# Designing a minibinder for a Pseudoalteromonas metallo-endopeptidase

The target was a lysine-specific metallo-endopeptidase domain-containing protein from Pseudoalteromonas.

Target sequence, possibly a single domain: MGVNLNYYKDPTSADYKRIAYNYGYNASMDMDAEAFASVAESLSKDLEGMVSKMNSMGRDDFYHYKTGGSDFAEAGSTQIGFSNNYFKSNLRYGDVPQTTIIHEVSHLPSFDYGHVHNGDTSFGSRIKDIKVLNSVAHRSFSPRERVSAISHLRHNPYVLEHSMMGKNYVD

Starting binder: MSEAERLLRRIAIKIIESDLSDSDGSDSDKKERNKEVIAYLSLLLPIVVPELRKLIRILRRRR

No binding was measured; every structure and outcome here is a computed prediction.

## 1. I16V + R33L + I38F

Relative to the starting binder, this step left predicted affinity about the same. Binder Ile38 had touched target Arg59, and the larger Phe38 also reached Gly58 and Phe62. Val16 settled against target Lys88 and Leu91, while Leu33, like the arginine before it, only grazed target His64. The starting binder remained the working design.

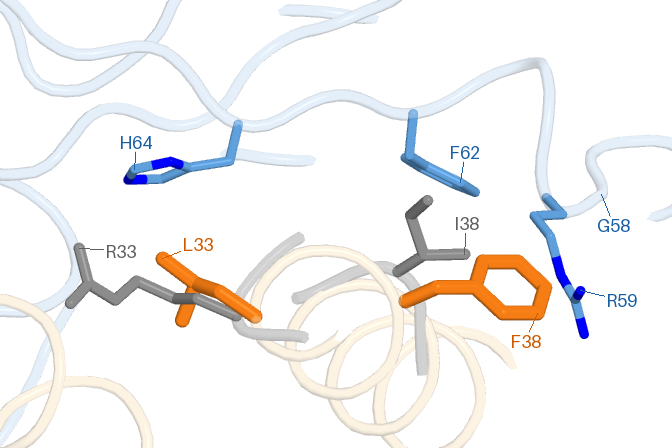
I38F and R33L near target Gly58, Arg59, Phe62 and His64, with old side chains gray, new ones orange and target residues blue. In every panel, a dashed line is a polar contact in that particular model; the text counts only contacts that most of the models share.

## 2. L41W + R53Y + L59N

With these substitutions, the binder was expected to bind far less avidly, and no reliable complex emerged. Leu41 had rested on target Phe62 and Phe82, Arg53 on Val51, and Leu59 among Ile19, Phe36, Ala40 and Leu43. Tryptophan may have been too bulky, or asparagine too polar for that hydrophobic pocket.

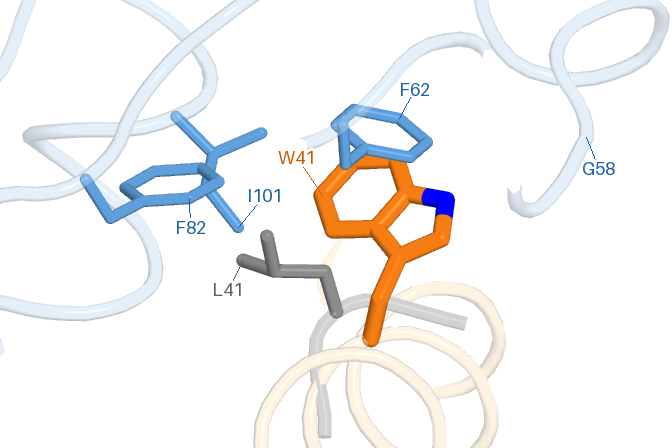
L41W near target Phe62, Phe82 and Ile101.

## 3. V37T + I38F + L41F + R62A

Predicted affinity following this step turned out higher, and it became the working design. Phe41 kept target Phe62 and traded Phe82 for Met54 and Ile101. Thr37 kept target Phe87 and exchanged His64 for Tyr63 and Phe82. Phe38 again spanned target Gly58, Arg59 and Phe62, and Ala62 still touched target Tyr16. Together they plausibly fitted this aromatic surface better.

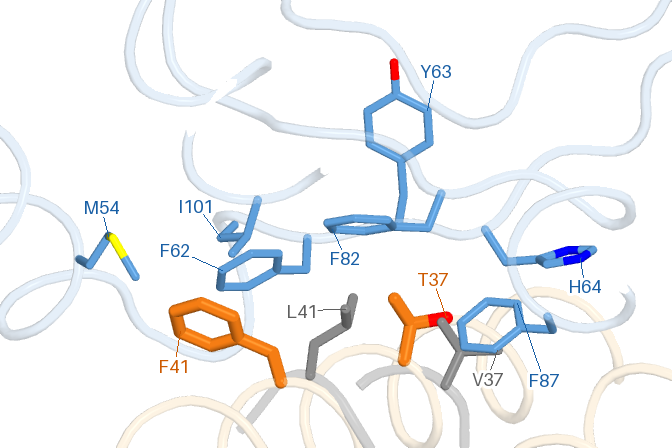
V37T and L41F near target Met54, Phe62, Tyr63, Phe82, Phe87 and Ile101.

## 4. A12V + F38I + E51S

Per the model, this combination probably impaired recognition severely. Ile38 gave up target Gly58 and Phe62. Glu51 had lain along target Leu5, Asn6 and Tyr7, hydrogen-bonding to the backbone, whereas the shorter Ser51 bonded only to Leu5's backbone. Val12 added target Lys88 and Leu91 to alanine's contact with Phe87, evidently without rescuing the design.

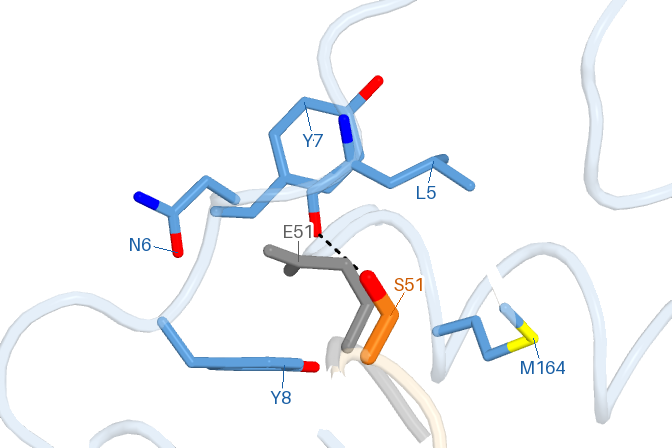
E51S near target Leu5, Asn6 and Tyr7.

## 5. N34D + Y40Q + L44M

Against the working design, this step likely won on predicted binding, and it was carried forward. Leu44 had touched target Gln98; the longer, flexible Met44 also reached Pro97 and Ile101. Gln40 stayed on target Tyr86 and Phe87, moving its hydrogen bond from Asn90 to Tyr86. Asp34 preserved asparagine's contacts with target Tyr63 and the His64 backbone. Any of these substitutions could have contributed.

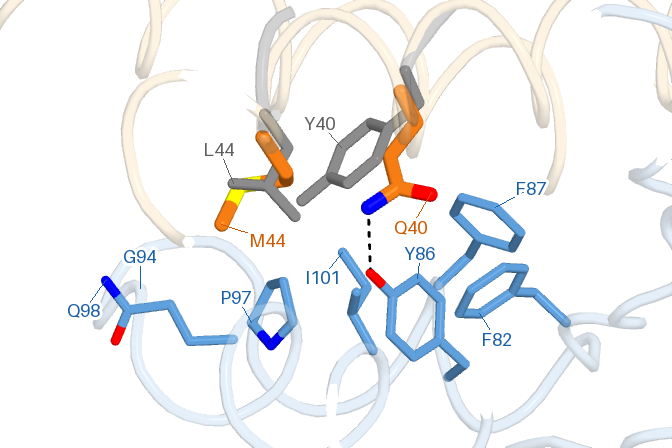
Y40Q and L44M near target Tyr86, Phe87, Pro97, Gln98 and Ile101.

## 6. I16R + T37L + F41V + R61H

With the new working design as the baseline, this step sharply lowered predicted affinity, and the binder shifted position. The small Val41 touched target Phe62 and Phe82 but lost Met54 and Ile101. Arg16 left target Phe87 and Lys88, Leu37 lost threonine's aromatic neighbors, and His61 made no lasting contact. The central packing appeared to have loosened.

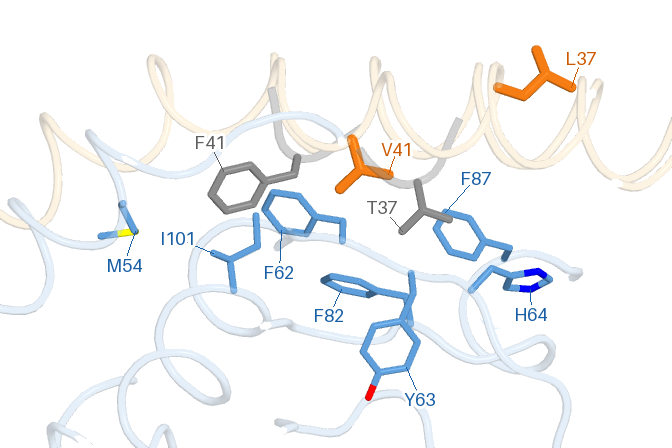
F41V and T37L near target Met54, Phe62, Phe82, Phe87 and Ile101.

## 7. A12W + L52Y + L55T + R60N

With these substitutions, the modelled binder may well have bound less avidly. Trp12 reached target Asn90 and Pro97, and Tyr52 added Leu47, Met50 and Met54. However, Thr55 lost leucine's contacts with target Ile19 and Ser163, and Asn60 replaced salt bridges to target Glu41 and Glu48 with a hydrogen bond to Ser44. Those losses may have outweighed the added packing.

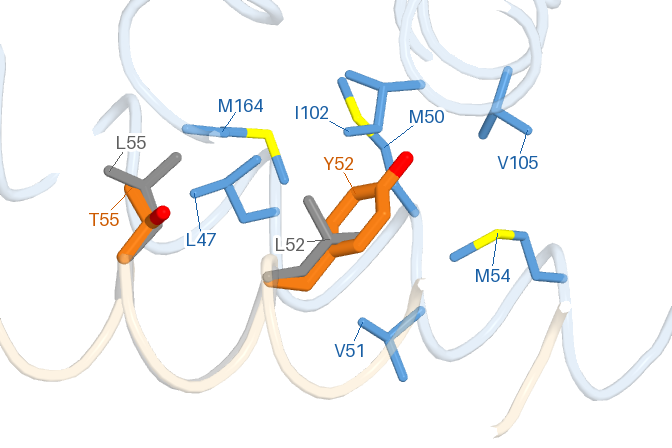
L52Y and L55T near target Leu47, Met50, Val51, Met54 and Met164.

## 8. R33I + T37H + E51R + R53M

Computed affinity following this step turned out much lower. Ile33 could not make arginine's hydrogen bond to target His64, although His37 formed one while keeping threonine's partners. Arg51 bonded to target Gln98, and Met53 remained peripheral. Binder Asp19 lost its packing against target His64 and Lys66, suggesting a disturbance there, but the contacts did not clearly explain so large a drop.

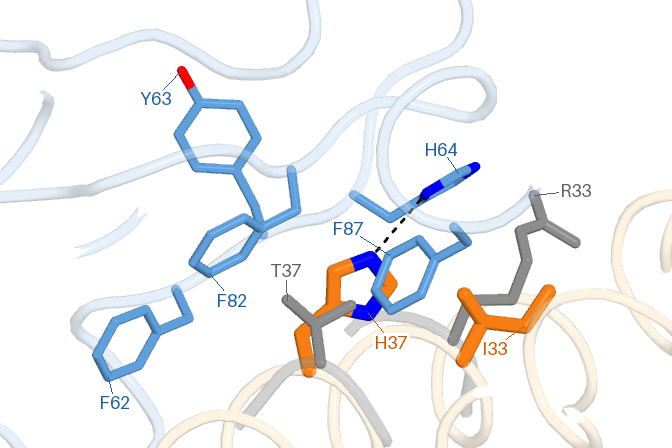
T37H and R33I near target Tyr63, His64, Phe82 and Phe87.

## 9. L8I + D34I + R53L

Per the model, these substitutions probably weakened recognition greatly, and the binder sat differently. Ile34 touched target His64 but lost aspartate's bond to its backbone and the contact with Tyr63. Ile8, where leucine had lacked a stable partner, met target Tyr86, Phe87 and Pro97, and Leu53 met Val51. Losing the polar anchor at 34 may have let the binder slide.

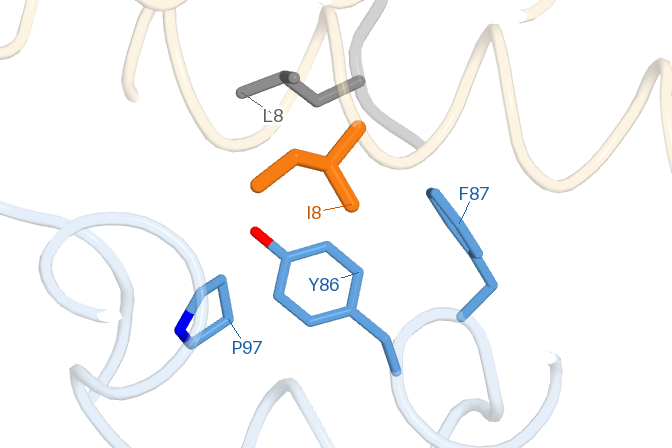
L8I near target Tyr86, Phe87 and Pro97.

## 10. D34N + K35Y + I47L + R60N

Against the working design, this step likely lost heavily on predicted binding. Asn60 again gave up the salt bridges to target Glu41 and Glu48. Asn34 kept aspartate's contacts, but binder Lys30 and Arg33 lost their hydrogen bonds to target His64. Tyr35 removed a like charge beside target Arg59, and Leu47 lost a faint contact with Gln98. The missing polar interactions were the likeliest cause.

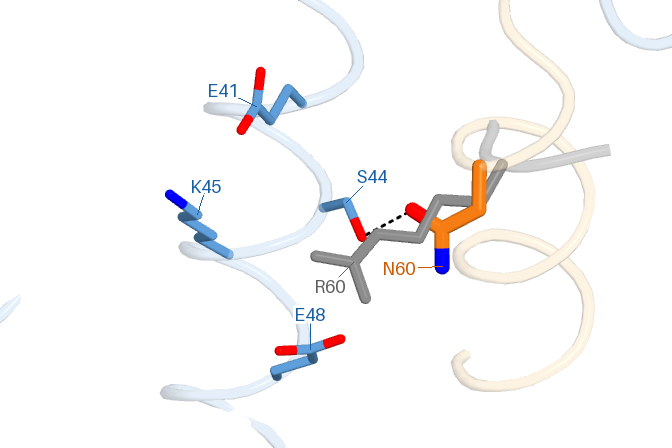
R60N near target Glu41, Ser44 and Glu48.

## 11. L8I + A12L + R61I

Compared with the working design, this step lowered predicted affinity steeply. Ile8 gained target Pro97, Ile61 rested on Pro11, and Leu12 added Lys88 to alanine's partners, Phe87 and Leu91. Meanwhile, binder Ile16 lost target Phe87 and Lys88. Valine and tryptophan at 12 had also appeared in weaker designs, so extra bulk there may have displaced the first helix.

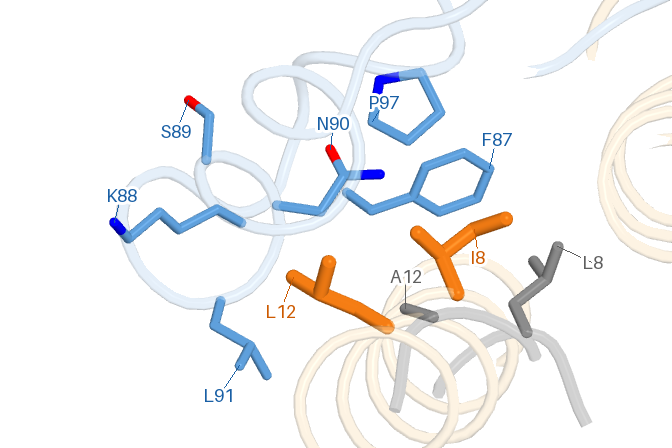
A12L and L8I near target Phe87, Lys88, Leu91 and Pro97.

## 12. D34L + F41R + V48Y

With this combination, the binder was expected to bind far less avidly, and no dependable binding arrangement was found. Arg41 brought a charge where phenylalanine had met target Met54, Phe62 and Ile101. Tyr48 needed more room than valine beside target Met54 and Gln98, and Leu34 lacked a polar side chain for target His64. Each was a plausible culprit.

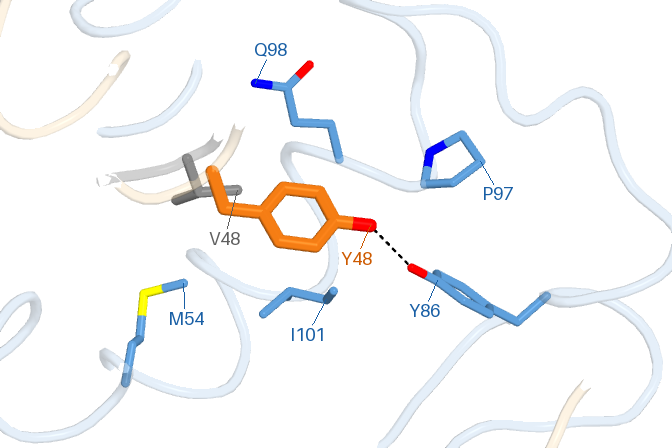
V48Y near target Met54, Gln98 and Ile101.

## 13. F38L + E51Y + A62I

Predicted affinity following this step turned out far lower, with the binder repositioned. Leu38 left target Gly58 and Arg59, keeping Phe62 and meeting Tyr63, His64 and Phe87. Tyr51 touched target Leu5, and Ile62 brushed Pro11. Binder Asp19 lost its salt bridge to target Lys66. The ring at 38 may have helped hold the binder in register.

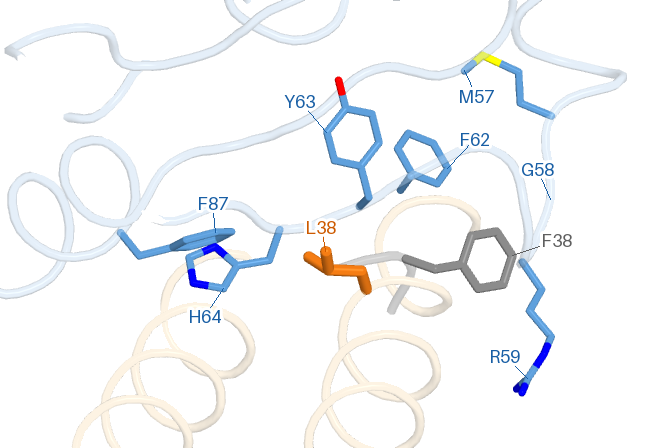
F38L near target Gly58, Arg59, Phe62, Tyr63, His64 and Phe87.

## 14. K35R + E51Q + R53N

Per the model, these substitutions probably left recognition about as it was, and the working design stayed. Arg35 had no lasting contact, whereas lysine had sat near target Arg59. Gln51 leaned more on target Met164 than glutamate had, and Asn53, like arginine, only skimmed Val51. These edge positions seemed to tolerate polar replacements.

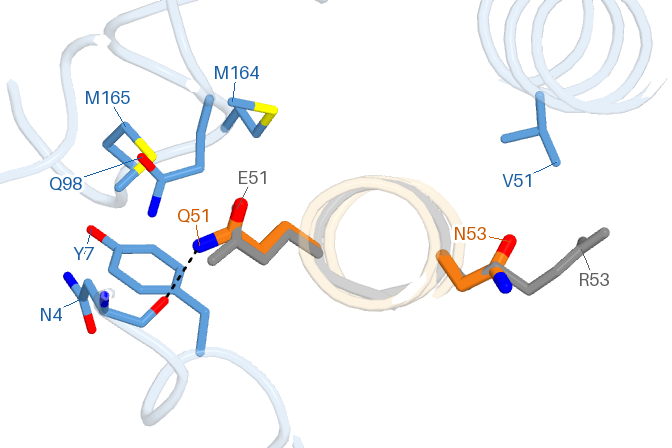
E51Q and R53N near target Val51 and Met164.

## 15. R33L + F38Y + L45A + R61G

Against the working design, this step likely lost by a wide margin in predicted binding. Ala45 scarcely reached target Met54, which leucine had covered, and Leu33 lost the hydrogen bond to target His64. Tyr38 kept phenylalanine's partners, while Gly61 lost only a glancing contact with target Pro11. A gap at 45 or the missing bond could have been responsible.

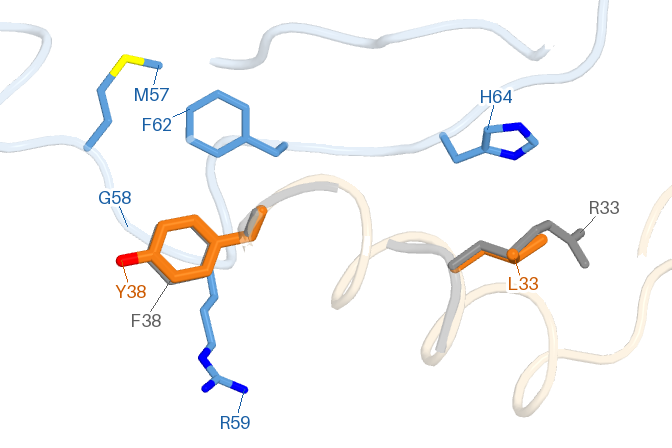
F38Y and R33L near target Gly58, Arg59, Phe62 and His64.

## 16. L8E + I15M + T37N

With the working design as the baseline, this step greatly lowered predicted affinity. Asn37 bonded to the backbone of target Tyr63 and touched His64 and Phe82, but lost Phe87. Met15 kept target Phe87 but lost His64, and Glu8 found no stable partner. Binder Asp19 also lost target Lys66. The branched threonine and isoleucine perhaps fitted this surface more snugly.

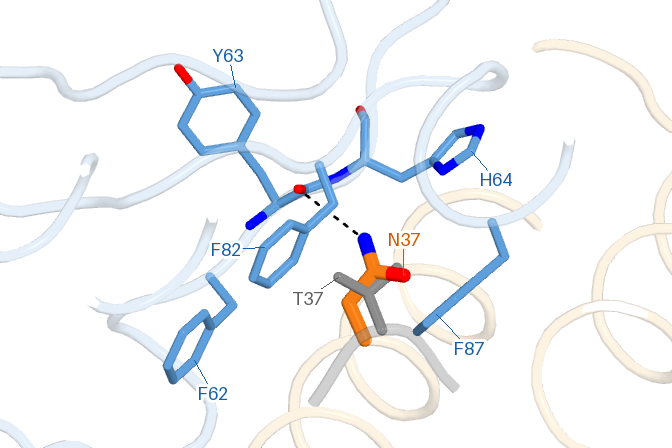
T37N near target Tyr63, His64, Phe82 and Phe87.

## 17. T37Y + F38L + R53K

With these substitutions, the binder was predicted to bind much less avidly. Tyr37 held none of threonine's contacts, suggesting that its ring did not fit. Leu38 again moved from target Gly58 and Arg59 toward Tyr63, His64 and Phe87, while Lys53 touched target Val51. Binder Glu36 gained a salt bridge to target Arg59, but Asp19 lost its own to Lys66.

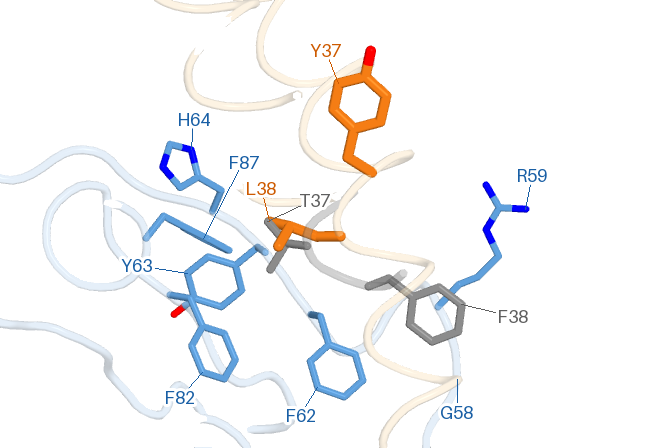
F38L and T37Y near target Arg59, Phe62, Tyr63, His64 and Phe87.

## The final design

The best design came from step 5 and carried N34D + V37T + I38F + Y40Q + L41F + L44M + R62A. Its predicted binding was far better than the starting binder's, and its interface was modelled with confidence.

Final binder: MSEAERLLRRIAIKIIESDLSDSDGSDSDKKERDKETFAQFSLMLPIVVPELRKLIRILRRAR

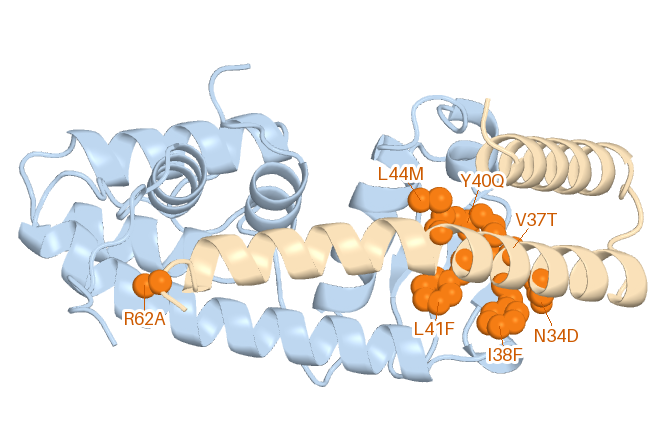
The final complex, with the target pale blue, the binder pale orange and side chains that differ from the start as orange spheres.

## What this target wants from a binder

The predictions favored a hydrophobic face on the binder's second helix, though substitutions always came in groups, so individual preferences are inferences. Phe38 and Phe41 flanked target Phe62, and Met44 reached Pro97 and Ile101. Binder Leu45 and Val48 covered target Met54, while Leu52, Leu55, Ile56, Ile58 and Leu59 continued the nonpolar surface. Small side chains were favored beside target Phe87: threonine at 37 and alanine at 12, supported by binder Ile15 and Ile16.

Polar partners were favored around this core: binder Asp19 for target Lys66, Lys30, Arg33 and Asp34 for His64, Gln40 for Tyr86, and Arg60 for Glu41 and Glu48. Binder positions 35, 51 and 53 accepted some polar alternatives.

The predictions argued against enlarging 12, 37 or 48, shrinking 38, 41 or 45, putting charge or tryptophan at 41, making 55 or 59 polar, making 34 hydrophobic, and removing the positive charge at 60. New contacts often came with weaker predicted binding when established ones were lost.